# Side-chain changes in a minibinder against a COQ10 START domain protein

The target is a coenzyme Q-binding protein COQ10 START domain-containing protein from Pseudomonadota: MPTINKSALVSYDASDMFHIVDDIESYPDFLPWCGAASVANRSADEVQASIEISHSGINKTFTTRNRLQKDKMIEMQLVNGPFKHLHGFWQFKKLGENACKVSLDLEYEFSNKLVGLAIGPVFGQIASSLVDAFCKRADQLYGKK

The starting design is a 92-residue minibinder: GLEAELVRIFEDAGFAEEDPPPDHEALAALAGRADDTGNLFFRQRRGPVRARLSVQRGVARIDAPSPSALTEALLDRLVEIFRRVQAVLRAQ

The site has a strand side and a helical side. Binder strand 4 pairs with the target strand running from N5 to V10, while binder helix 3 lies against target L9 and L95. Binder helix 2 meets target W33, H55 and the helix carrying Q125 and I126. Further along that target helix, D132 and D139 face binder arginines.

All structures and binding effects here are computed predictions, and none has been measured.

## Trial 1: R57K

R57K in the binder is predicted to give looser binding than the running best, here the starting design. The loop arginine rests against target K136 and D139 and forms a salt bridge with D139. Lysine loses those contacts but stays near K136, so the likely cost is repulsion without a compensating bridge. Binder R33 picks up D139, which is apparently not enough. The change is dropped.

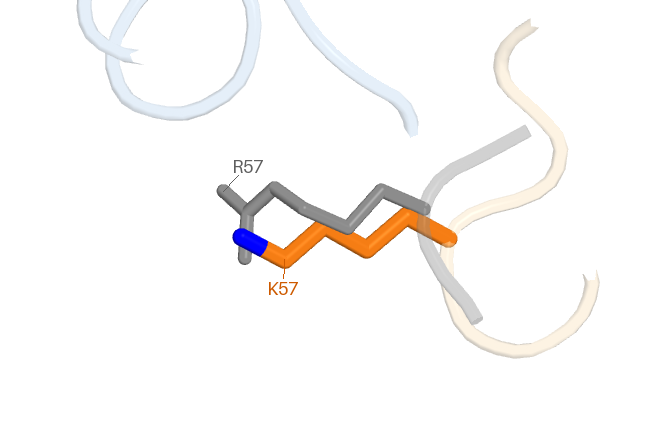
R57K, with the old binder laid onto the new pose, the old side chain gray and the new one orange; target residues, blue in close-ups, are too distant to be drawn here. Only one of the repeated predictions is pictured each time, with dashes for its possible hydrogen bonds; the text goes by what most predictions agree on, which may be fewer bonds.

## Trial 2: L30A

Upon L30A, the complex is predicted to form far less readily. From helix 2, the leucine nestles among target W33, H55, Q125 and I126. With alanine, the binder cannot be placed reliably, so there are no new contacts to read. A methyl group is presumably too small to fill this largely nonpolar patch, and L30 stays.

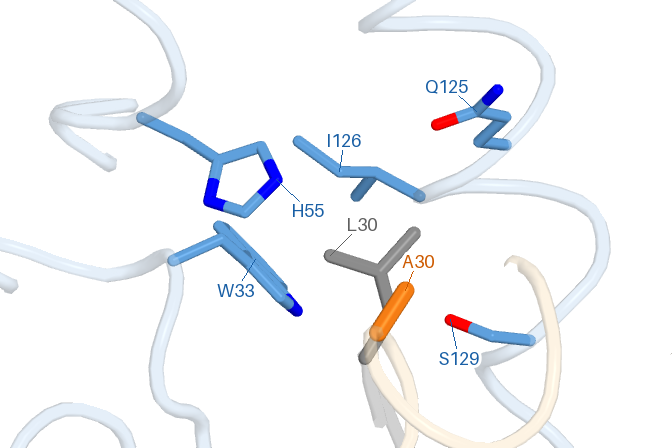
L30A, with target W33, H55, Q125, I126 and S129.

## Trial 3: R83E

After R83E, the binder is expected to hold the target about as tightly as the running best does. This helix 3 arginine only grazes target L95, and glutamate finds no lasting partner. Binder R61 also slips off target C135. With so little contact at position 83, reversing the charge seems to matter little, and the change is not kept.

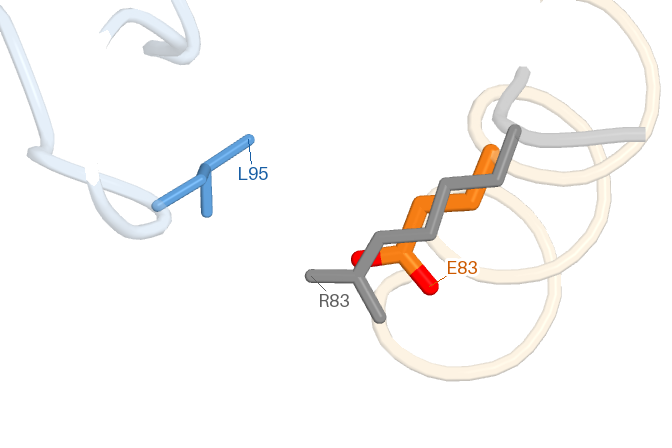
R83E, with target L95.

## Trial 4: L30T

Binding-wise, the L30T variant is predicted to be impaired. Threonine hydrogen-bonds to target Q125 and touches I126 and S129, but gives up W33 and H55. Elsewhere, binder R61 leaves target C135 and sits near the like-charged K6. A short polar side chain appears to be a poor trade for one that reaches the aromatic rings, so leucine remains.

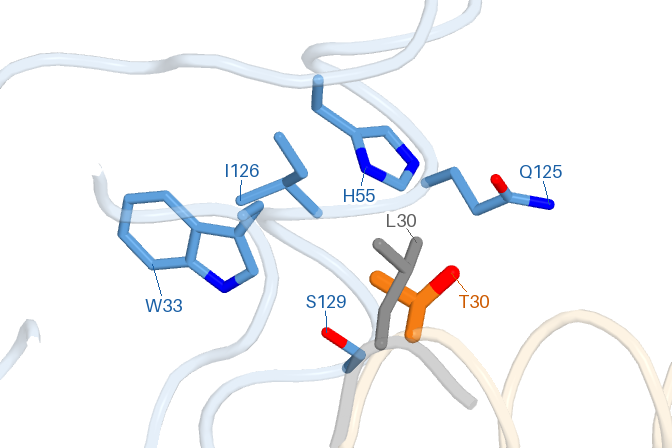
L30T, with target W33, H55, Q125, I126 and S129.

## Trial 5: A60I

The prediction flags A60I as a possible large affinity gain. The strand 4 alanine only brushes target A8 and L9, whereas isoleucine makes a backbone-to-backbone hydrogen bond with L9. Binder Q86 also gains a hydrogen bond to target S11.

Since the bond to L9 uses the backbone, the side chain probably acts indirectly. Beta-branched residues favor an extended conformation, which could hold the strand in position to pair. A60I joins the running best.

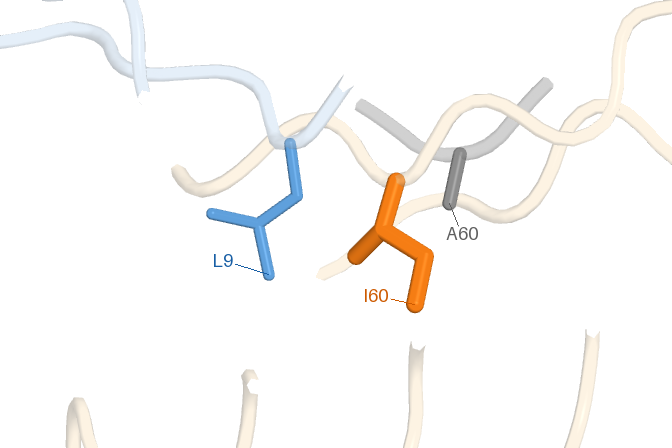
A60I, with target L9.

## Trial 6: F82T

Compared with the new running best, F82T produces far looser predicted binding. The phenylalanine on helix 3 covers target L9, V10 and S11, while threonine hardly reaches L9. Binder V59 also loses target V10, and binder V79 and R83 lose target L95. A salt bridge gained between binder E72 and target K93 does not compensate. The spread of losses suggests that the ring seats this whole part of the binder, and F82 stays.

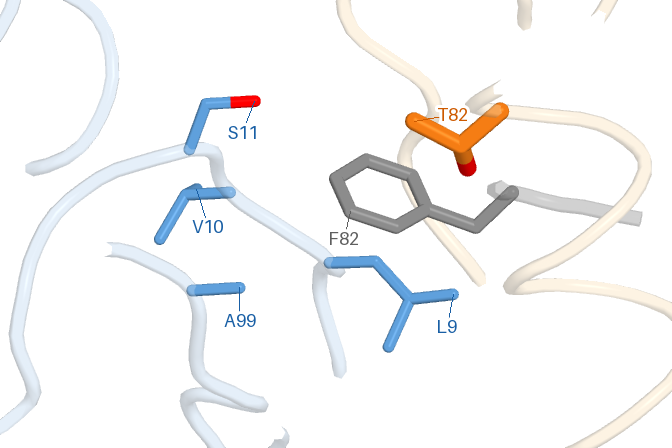
F82T, with target L9, V10, S11 and A99.

## Trial 7: V79I

With V79I, the modelled complex forms about as readily. Both side chains reach from helix 3 to target L9 and L95, so the extra carbon finds no new partner, and binder I62 stops packing against target S7. Valine seems sufficient and is retained.

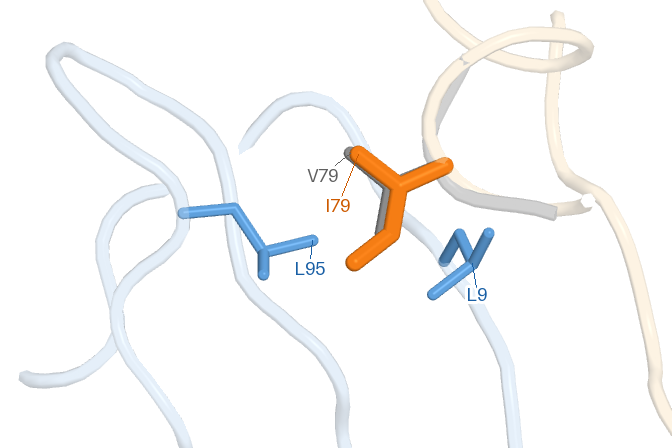
V79I, with target L9 and L95.

## Trial 8: L30M

After L30M, the binder's computed grip is about as tight as that of the running best. Methionine keeps target W33, H55, Q125 and I126 and adds S129, which binder A31 now touches too. Taken with alanine and threonine, this suggests that the position needs a hydrophobic side chain long enough to span the patch. The running best keeps leucine.

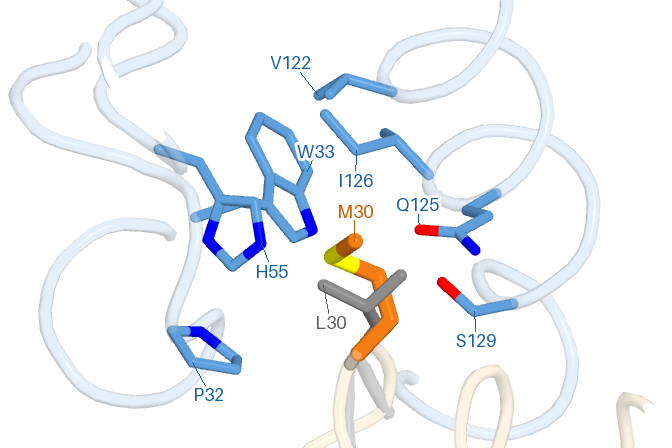
L30M, with target residues including W33, H55, Q125, I126 and S129.

## Trial 9: R57A

In predicted binding, the R57A variant is essentially unchanged. In the running best, R57 lies against target D139 without its earlier salt bridge. Alanine keeps only a faint contact, while binder R33 bridges to D139 and hydrogen-bonds to the backbone of target D132.

Unlike lysine, alanine leaves no charge near target K136, which may explain their different outcomes, although lysine was tried without A60I. The change is not carried forward.

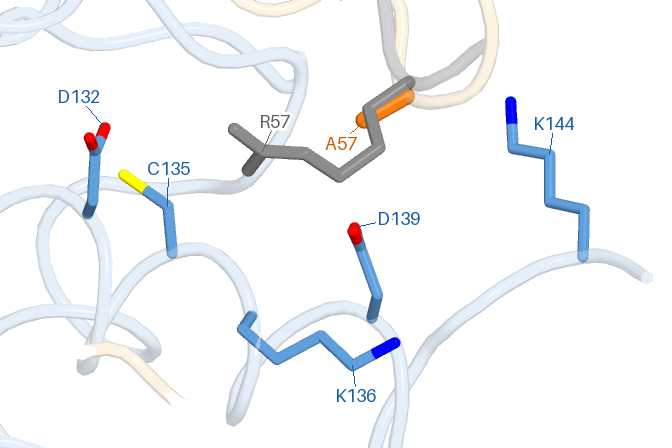
R57A, with target D132, C135, K136, D139 and K144.

## Trial 10: P67R

P67R is flagged as making possibly no difference to predicted affinity. The loop proline skims target N5 and D105. Arginine settles against D105 and forms a salt bridge, while binder R83 loses its hydrogen bond to the backbone of target L95. These may cancel, or the new ion pair may barely repay the cost of shedding water. P67 stays.

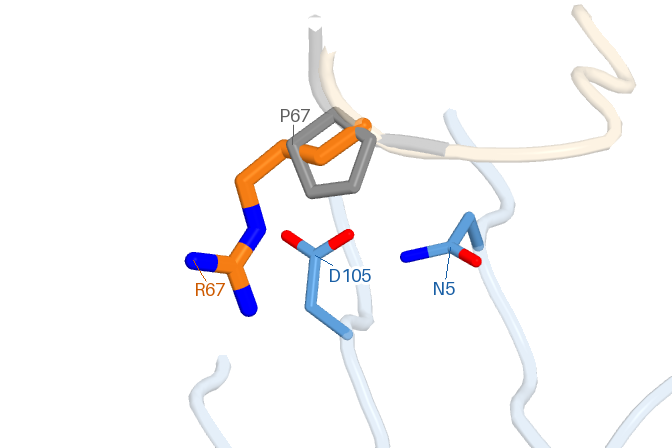
P67R, with target N5 and D105.

## Trial 11: R83F

Set against the running best, R83F produces roughly equivalent predicted binding. It trades a hydrogen bond to the backbone of target L95 for nonpolar contact with L95 and A99. As glutamate also makes little difference, position 83 looks permissive. Arginine is kept.

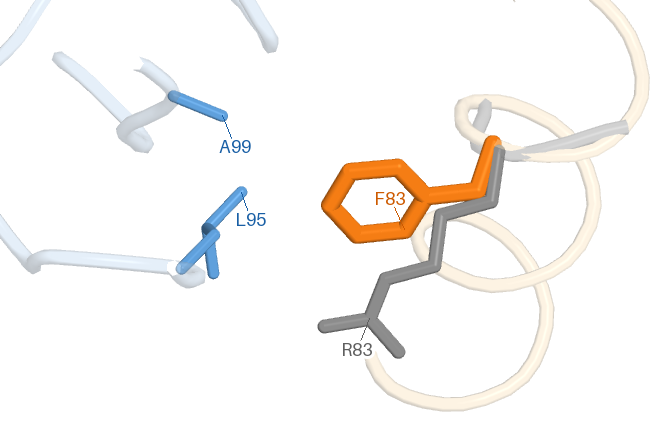
R83F, with target L95 and A99.

## Trial 12: A29S

Upon A29S, the complex is expected to form about as readily as before. Either residue at this helix 2 position makes only glancing contact with target P32, so the added hydroxyl apparently has nothing to work with. The change is left out.

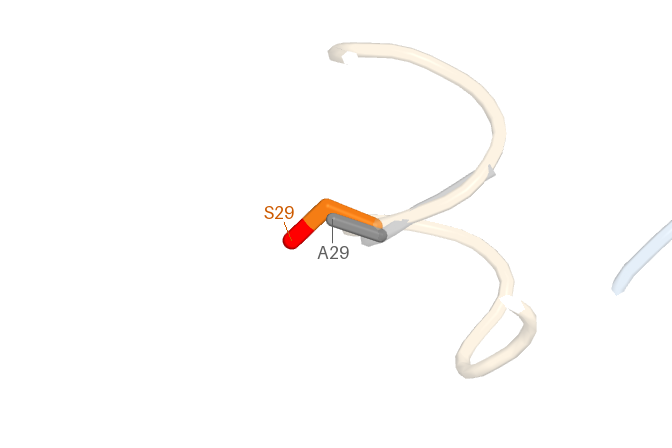
A29S, with no target residue near enough to be drawn.

## Trial 13: R61F

After R61F, the binder is predicted to hold the target more tightly than the running best does. The strand 4 arginine forms a salt bridge with target D132 but also sits near the positive K6. Phenylalanine gives up the bridge and lies against target A8, V131, D132 and C135.

This spot between the target's strand and helix is largely nonpolar, so the ring probably suits it better while also removing the repulsion. The trial cannot separate those effects. R61F joins A60I in the running best.

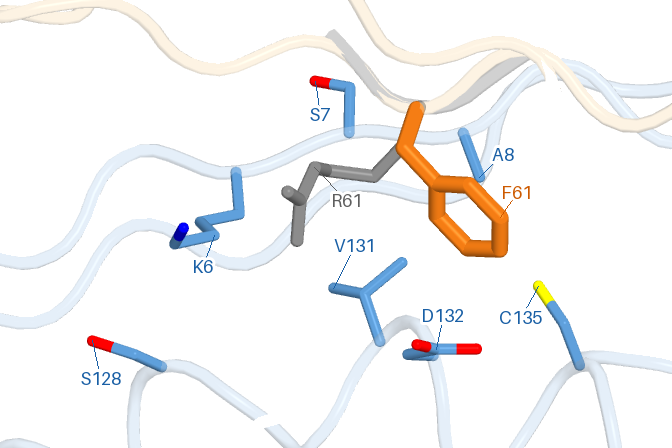
R61F, with target residues including K6, A8, V131, D132 and C135.

## Trial 14: V59Y

As far as modelled binding goes, the V59Y variant is about unchanged. Tyrosine on strand 4 keeps valine's contact with target V10, reaches D139, and hydrogen-bonds to target Y12 and D139. Binder R57 and I60 gain packing against target K145 and L9, respectively. The richer contacts do not explain the flat result, and valine stays.

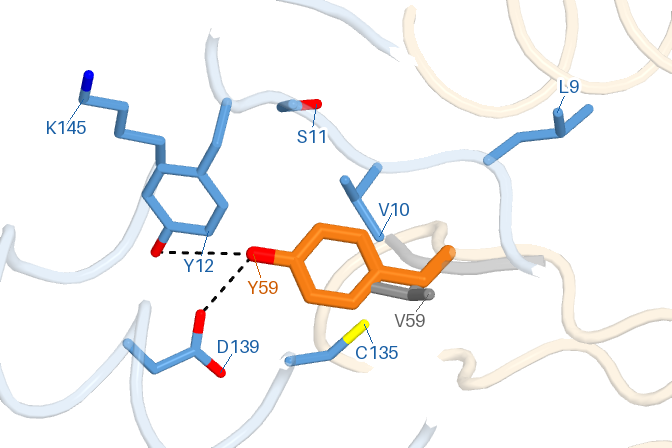
V59Y, with target residues including L9, V10, Y12, D139 and K145.

## Trial 15: V59T

The computed flag on V59T is a possible no-op for affinity. Valine rests on target V10, while threonine only brushes A8, L9 and V10. Neither more nor less contact shifts the outcome much, so this side chain probably contributes little. The change is not adopted.

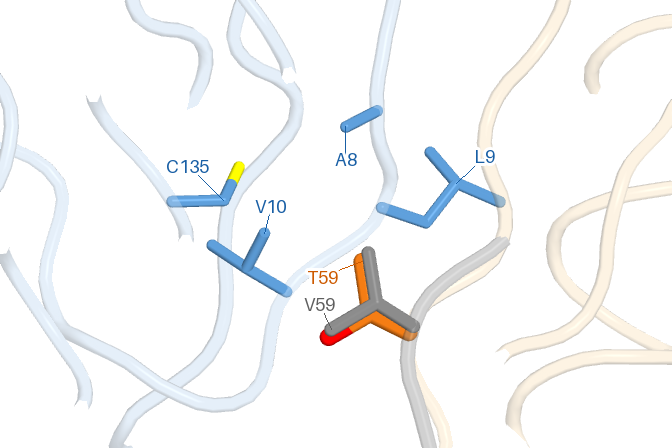
V59T, with target A8, L9, V10 and C135.

## Trial 16: A64P

A64P gives predicted binding roughly equivalent to that of the running best. The alanine's backbone hydrogen bond with target N5 gives way to proline packing against the same residue. Proline lacks an amide hydrogen and often disrupts sheets, but may be tolerated here because it sits toward the end of strand 4. Alanine is retained.

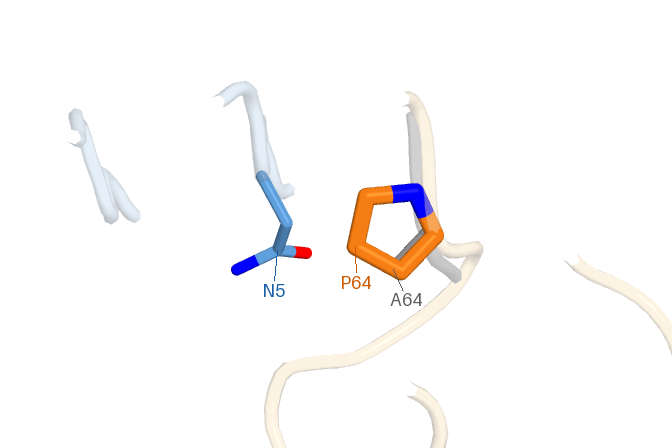
A64P, with target N5.

## The overall best: A60I+R61F

The best design carries A60I+R61F and is predicted to bind far better than the start, with a confidently modelled interface.

Its sequence is: GLEAELVRIFEDAGFAEEDPPPDHEALAALAGRADDTGNLFFRQRRGPVRARLSVQRGVIFIDAPSPSALTEALLDRLVEIFRRVQAVLRAQ

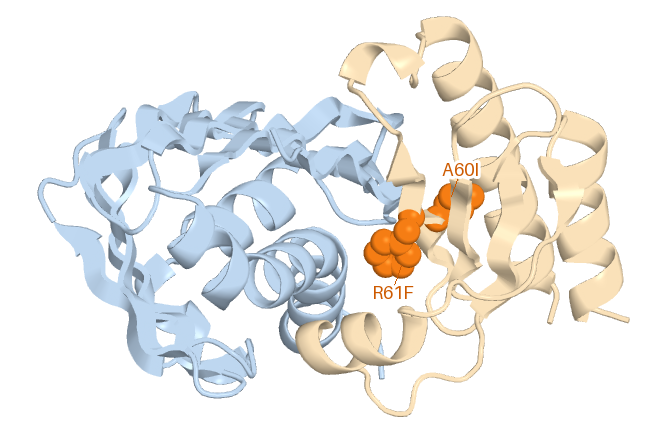
The whole final complex, with the target pale blue, the binder pale orange and the A60I+R61F side chains as orange spheres.

## What this target wants from a binder

The predictions favor a binder strand that pairs with the target's backbone at N5, S7 and L9, with strand-friendly isoleucine at binder position 60. Around that pairing they favor substantial hydrophobic side chains: phenylalanine at 61 against target A8, V131 and C135, phenylalanine at 82 over target L9 and V10, and leucine or methionine at 30 against target W33, H55 and I126. Binder R33 and R52 supply salt bridges to target D132, though no trial tests their worth.

Binder positions 29, 59, 64, 67, 79 and 83 tolerate the changes tried, and extra polar contacts at 59 and 67 bring no predicted gain. What the predictions disfavor in the binder is a small or short polar residue at 30, threonine at 82, lysine at 57 beside target K136, and arginine at 61, where a nonpolar ring fares better.